# A nanobody against a Deferribacter thioredoxin domain-containing protein

The nanobody covers a patch of strand residues, many of them nonpolar, bordered by helix ends and charged loops. This surface belongs to a thioredoxin domain-containing protein from Deferribacter, possibly one domain of a longer chain.

Target: MKKYLILLLIIFIADISYSSNRLSVKEYEGIIKGEKSDVIVVFWASYCPYCKKEIKELHENNLFLSKKNINVILVAIDKIESSAKRAYKKLNVNYPFYLASEELVNHINARFVPITAVYNKKGELVDIAPGYKTFDEILEMLKE

Starting nanobody: EVQLVESGGGLVQAGGSLRLSCVASGIDIDGRLMAWYRQPPGNERDWVATIARWMVLYADSVKGRFTVSRDNAKNTLYLQMNSLEPEDTATYYCWDQRTDIWGQGTLVTVSS

Modelled complex:
């Protein structure tokens, strides 16, 4: 198989995942462990201005995040997939984007967004907090 | 030296309640990510609940029946267990994420 075919297939599979499947708890945990890095997860919704502010602040600090090998993942809780996808496009960020199942929303208790969860390189939850966090506050969560 | 010491386990009839305590020393539990796990006889350790600074998370099997809280003044983590079922029979462990320290465990037996 040629290298560019594998790359296109990976991109295509990820896009299908975003549009057709909502992450279960098991799938979510598998994605976190698969990063093998510190991970910032933002649970958000298309109707949440403070979620978008937090995501944009992370994006503004991408150089720092990349230098520290910290990955960011976005998980939308929207009931309507197309609303989440349109809002994600408007954010114009390069973070992996997923939709949450009801199971995952209940597991994280993500009824009120944003929820910021931070994981270490072993895939263990280090901290989780509701409400808007500044970039510096998120860095403090990673240190603990 | 960090220590976690669980207590409050015992024998209780189905439908009953127990409150477990985890007394910490060598750390200040305020705002720390800590958890309760349980190990049923002959089985692997299962996650029960996690408490962080602003949130508490529960396993589906215990949600609505169990409540985690902490008393920072006593440096103690609690697990309130209500509507106990025989399937809740296990040794219950307290865990501190930052230090990866476990308590010795406290046995809960729920009889029919």
């Amino acid at each position: 198989m040629k290298k560019y075919l594998i790359l296109l297939l990976i991109i295509f599979i990820a896009d299908i995942s975003y549009s057709s499947n909502r992450l279960s708890v098991k799938e979510y945990e598998g994605i976190i462990k698969g990063e093998k890095s510190d991970v910032i997860v933002v649970f958000w919704a298309s109707y949440c201005p403070y979620c978008k502010k937090e995501i944009k602040e992370l994006h503004e600090n991408n150089l720092f995040l990349s230098k520290k090998n910290i990955n960011v993942i976005l998980v939308a809780i929207d009931k309507i997939e197309s609303s989440a996808k349109r809002a994600y496009k408007k954010l114009n960020v390069n973070y992996p984007f997923y939709l949450a199942s009801e199971e995952l929303v209940n597991h994280i208790n993500a009824r009120f967004v944003p929820i910021t969860a931070v994981y270490n390189k072993k895939g263990e939850l280090v901290d989780i907090a509701p409400g808007y966090k500044t970039f510096d506050e998120i860095l403090e969560m990673l240190k603990e | 030296e960090v220590q976690l010491v669980e207590s409050g386990g015992g024998l209780v009839q189905a439908g009953g309640s127990l409150r477990l305590s985890c007394v910490a020393s060598g750390i200040d539990i305020d705002g720390r990510l800590m958890a309760w796990y349980r190990q049923p006889p002959g089985n692997e350790r299962d996650w029960v609940a996690t408490i962080a600074r602003w949130m508490v998370l529960y396993a589906d099997s215990v949600k609505g029946r169990f409540t985690v809280s902490r008393d920072n003044a006593k440096n103690t983590l609690y697990l309130q267990m209500n509507s106990l079922e025989p399937e809740d029979t296990a040794t219950y462990y307290c865990w501190d994420q930052r230090t990866d320290i476990w308590g010795q465990g406290t046995l809960v037996t729920v009889s029919s």

All structures here are computed, as is every judgment that a mutation strengthens, weakens or preserves binding; nothing is measured. Numbering runs sequentially along each chain rather than following an antibody scheme. Each round mutates the current lead, initially the starting nanobody, and is compared with it.

## CDR2, CDR3 and the target strands

Round 1 combines R53→H, M55→V and Q97→M. In the binder, R53 grazes target D127, M55 rests against target I115, I128, A129 and P130, and Q97 meets target V126. Predicted binding is sharply reduced. The variant cannot be placed reliably on the target. Valine may be too short for methionine's nonpolar patch, though all three mutations are suspects.

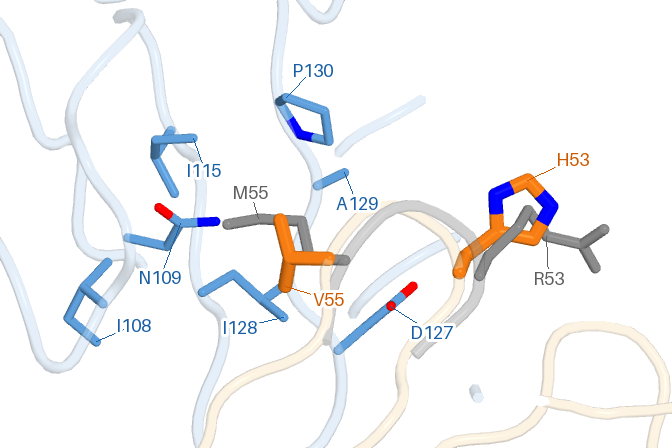
M55→V and R53→H overlaid on the earlier pose near target I115 and D127–P130, with old side chains gray, new ones orange and target residues blue. Dashes in these pictures mark polar contacts in a single prediction; the description keeps to bonds found in a majority of the models.

Round 2 pairs D28→T, at a CDR1 position with no stable contact, with R98→W, which replaces CDR3's salt bridge to target E144. The pair is expected to reduce affinity greatly. T28 stays clear of the target, and W98 leans on E144 alone. Trading a charge pair for so little packing may be costly here, but D28→T could also contribute.

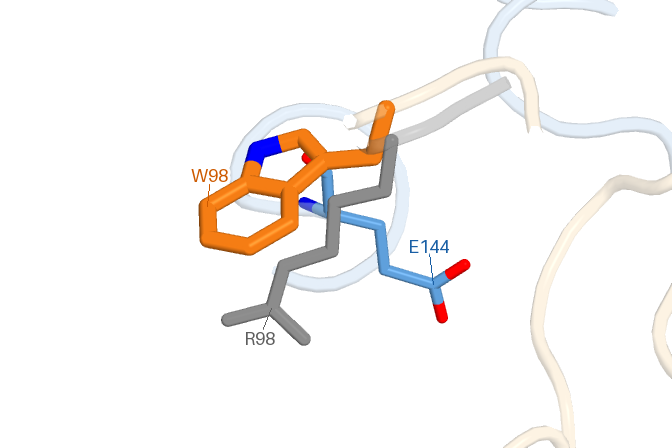
R98→W beside target E144.

Round 3 tries R98→W with W54→Y, whose original ring covers target A129 and P130. Predicted binding falls steeply. No dependable pose emerges. Tyrosine offers less nonpolar surface than tryptophan, which might compound the removal of the salt bridge.

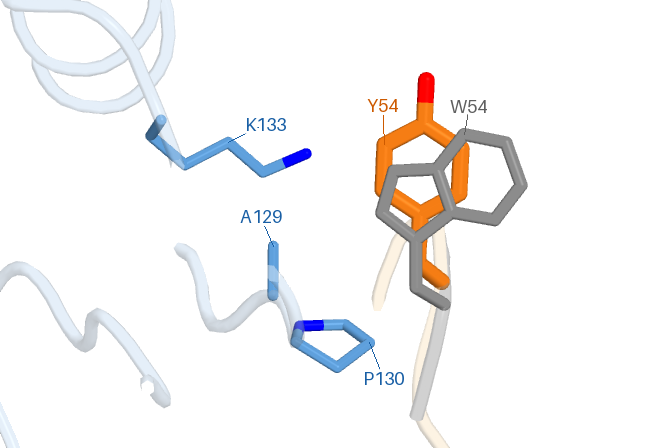
W54→Y near target A129, P130 and K133.

Round 4 makes D30→E, Q97→V and D100→S. Of the original residues, only Q97 has a steady partner, target V126. The trio is expected to enhance affinity and becomes the current lead. V97 sits against target E124, S100 brushes target K122, and E30 makes no lasting contact. Binder L33 also gains target D127, and binder W95 gains E124. Compact valine and one less negative charge may let CDR3 settle beside this acidic residue, although no mutation is isolated.

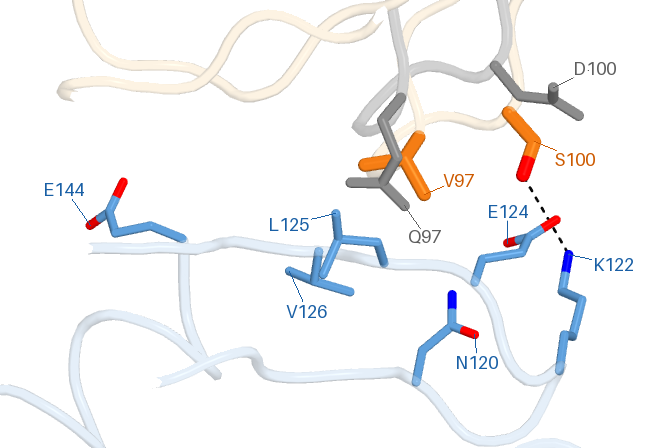
Q97→V and D100→S near target K122, E124 and V126.

Round 5 introduces M55→Y in the nonpolar patch and W95→K at the new contact with target E124. Together they are predicted to diminish binding severely. The binder's placement becomes uncertain. Lysine could in principle pair with glutamate, but losing the tryptophan or forcing a rigid ring into methionine's place may outweigh that.

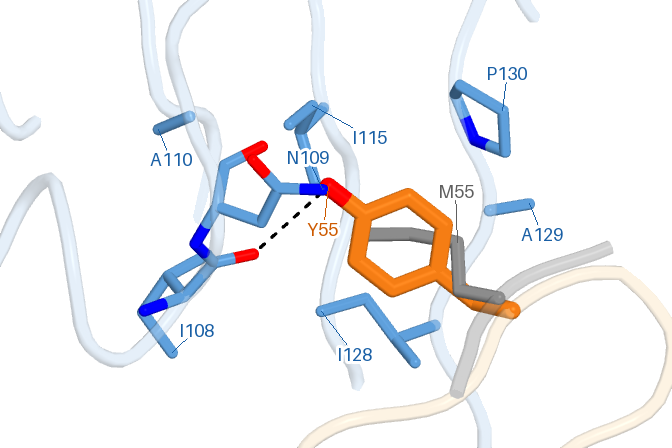
M55→Y among target I115, I128, A129 and P130.

In round 6, A52→G removes a methyl group that skims target D127 and I128, while V97→S changes the residue against target E124. Expected affinity drops substantially. G52 loses contact, whereas S97 touches target V126 and hydrogen-bonds to its backbone. That bond may not repay the cost of stripping water from serine, and glycine may loosen CDR2.

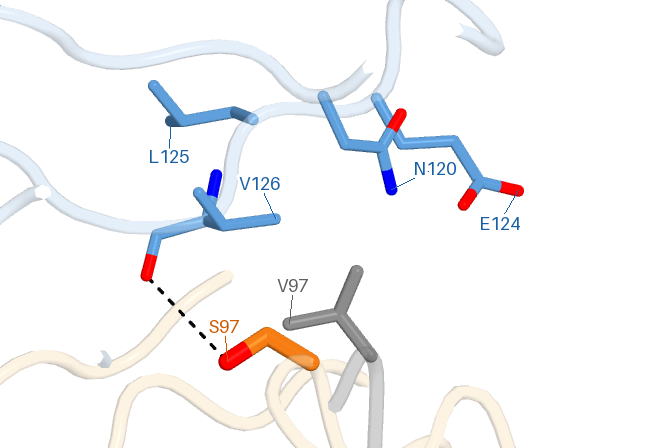
V97→S beside target E124 and V126.

## CDR1 and its neighbors

Round 7 brings R32→K and V56→T, neither original residue having a persistent target contact. Predicted binding is improved, and both mutations enter the current lead. K32 forms a salt bridge with target E144, while T56 remains unengaged. The charge pair is a plausible explanation, though threonine could help indirectly.

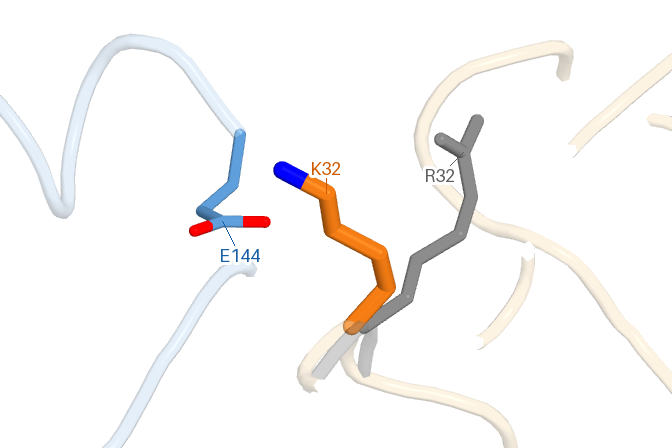
R32→K with target E144.

Round 8 combines V97→S, again at the target E124 contact, with T99→Y, at a position without a steady partner. This is predicted to diminish binding greatly. S97 only brushes target L125 and V126, Y99 finds no partner, and binder framework residue K63 loses its hydrogen bond to the backbone of target N106. Both serine variants fare badly, suggesting that position 97 prefers a nonpolar group.

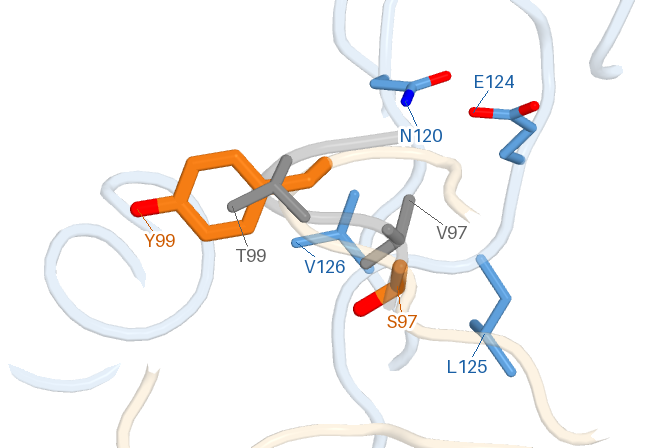
V97→S and T99→Y, with target E124, L125 and V126.

Round 9 makes G31→A and L33→Y. G31 has no stable contact, but L33 lies across target L125, V126 and D127. Predicted binding is much weaker. With no trustworthy pose, the cause is open: tyrosine may crowd the strand, or alanine may disturb a turn that needs glycine.

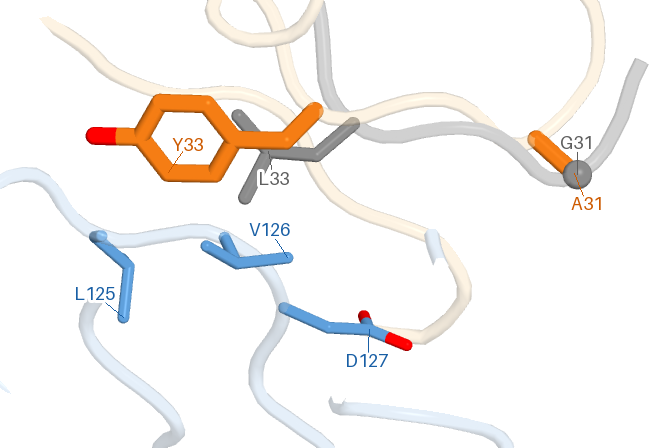
L33→Y and G31→A near target L125–D127.

Round 10 couples G31→P with L57→T, changing a CDR2 leucine that bridges target I108 and I128. A large reduction in affinity is expected. The complex is not modelled convincingly. Shorter, more polar threonine probably covers the isoleucines poorly, and proline may distort CDR1.

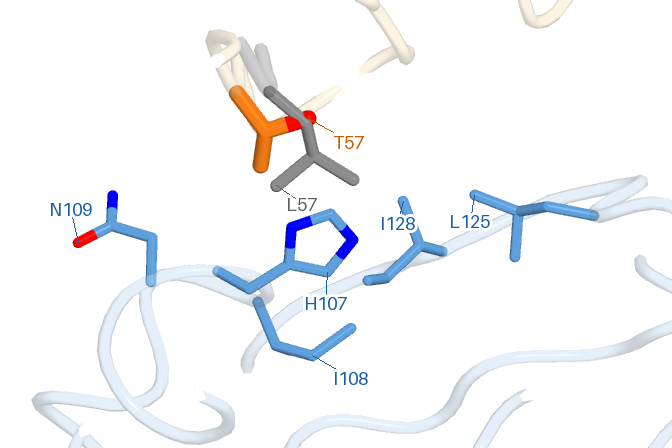
L57→T near target I108 and I128.

## The target's nonpolar center

Round 11 applies L33→S and A52→G, trimming residues that meet target L125–D127 and, lightly, D127 and I128, respectively. Predicted binding is heavily reduced. No clear binding mode remains. Both mutations remove carbon from the same stretch of interface, possibly leaving a gap.

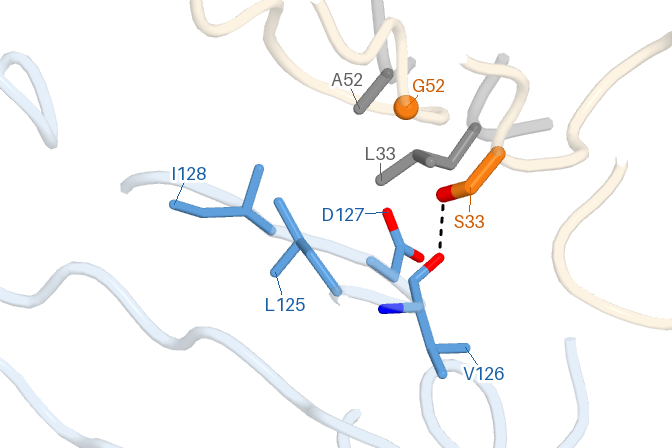
L33→S and A52→G over target L125–I128.

Round 12 returns to M55→Y, over target I115 and I128–P130, now with W95→G, which removes the side chain against target E124. The combination is expected to reduce affinity drastically. Its orientation is unresolved. As in round 5, both positions change, so their effects cannot be separated.

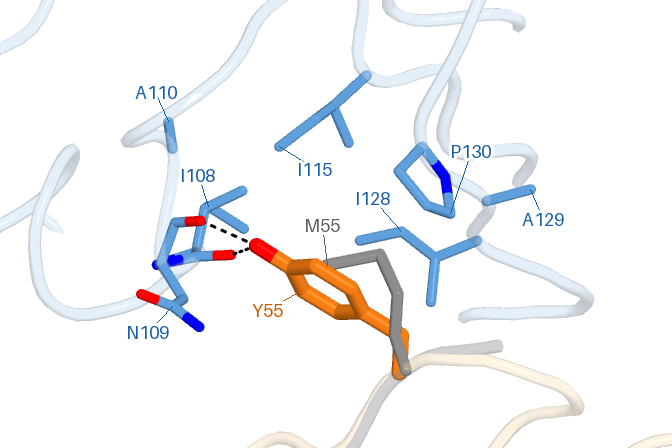
M55→Y facing target I115 and I128–P130.

Round 13 tests K32→S, T50→A and M55→R. K32 pairs with target E144, T50 grazes target L125, and M55 occupies the nonpolar patch. Predicted binding declines sharply. Again there is no reliable pose. Serine cannot keep the salt bridge, and arginine would bring charge among hydrophobic residues; either could hurt.

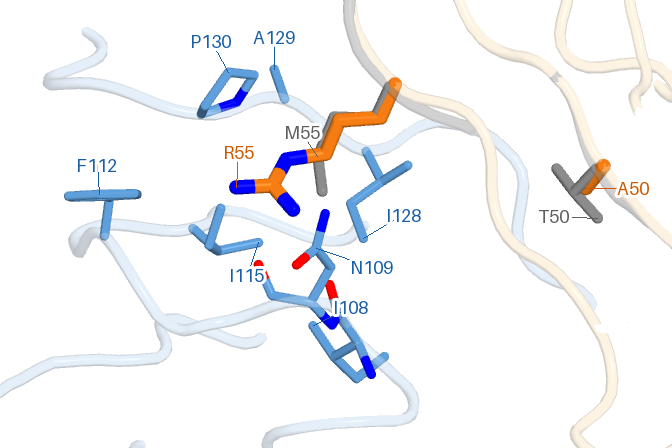
M55→R and T50→A overlaid on the earlier pose, with target I108, I115 and I128–P130.

## CDR3 and the target's C-terminal end

Round 14 joins R98→W with T99→S. R98 now rests against target E144 without a salt bridge, and T99 has no steady contact. The pair is predicted to boost binding and becomes the current lead. W98 spreads across target V126, L142, K143 and E144, while S99 stays unengaged. Unlike in rounds 2 and 3, tryptophan replaces no charge pair, and the intervening mutations or S99 may help its ring reach more nonpolar surface.

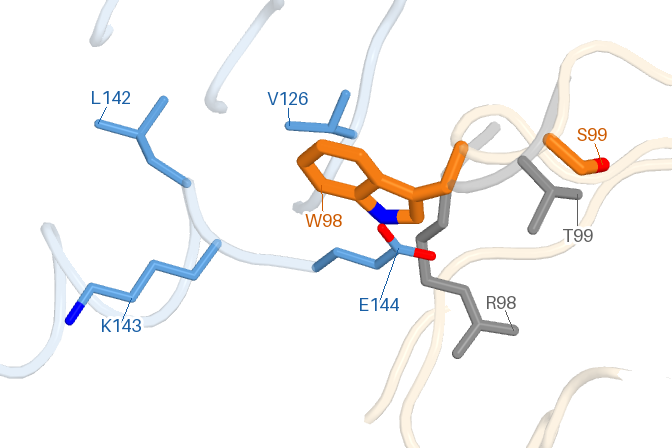
R98→W and T99→S near target V126 and L142–E144.

Round 15 combines L33→R, W98→F and S100→L. L33 lies on target L125–D127, W98 spans target V126 and L142–E144, and S100 lightly meets target K122. Predicted binding is greatly reduced. The variant has no dependable placement. Burying arginine or shrinking the aromatic ring could each be responsible.

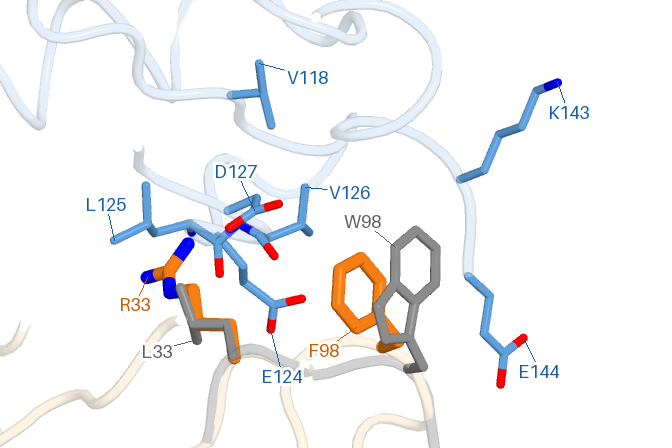
L33→R and W98→F overlaid on the earlier pose, with target L125–D127, K143 and E144.

## What this target wants from a binder

The best design is the round 14 lead, carrying D30→E, R32→K, V56→T, Q97→V, R98→W, T99→S and D100→S. Its interface is confidently modelled, and its predicted binding is far better than the starting nanobody's.

Final nanobody: EVQLVESGGGLVQAGGSLRLSCVASGIDIEGKLMAWYRQPPGNERDWVATIARWMTLYADSVKGRFTVSRDNAKNTLYLQMNSLEPEDTATYYCWDVWSSIWGQGTLVTVSS

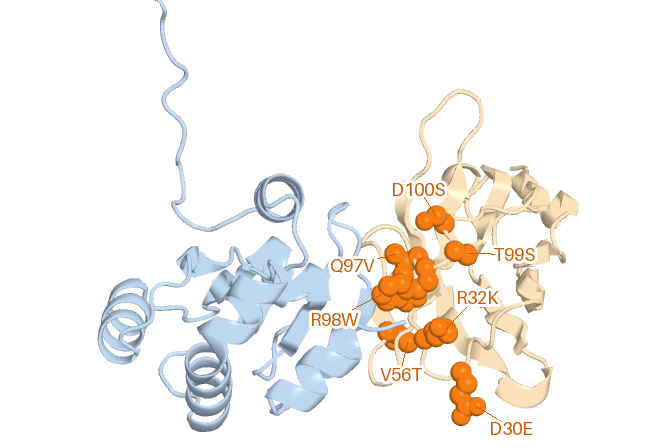
The final complex, with the target pale blue, the binder pale orange and side chains that differ from the start as orange spheres.

The predictions favor nonpolar coverage of the target strands: leucine at binder position 33 over L125–D127, flexible methionine at 55 against I115 and I128–P130, leucine at 57 between I108 and I128, and tryptophan at 54 on P130. In the framework, W47 meets target H107 and K63 hydrogen-bonds to the backbone of target N106, though neither is varied.

In CDR3, they favor compact valine at 97 against target E124 and V126, and tryptophan at 98 when its surroundings let it reach V126 and L142–E144. The K32 salt bridge is not among the final design's main contacts, so it may be dispensable.

The predictions disfavor designs that shrink, enlarge or charge positions 33 and 55, put serine at 97 or threonine at 57, or replace G31, A52, W54 or W95. Because every mutation comes with others, these preferences are inferred from combinations.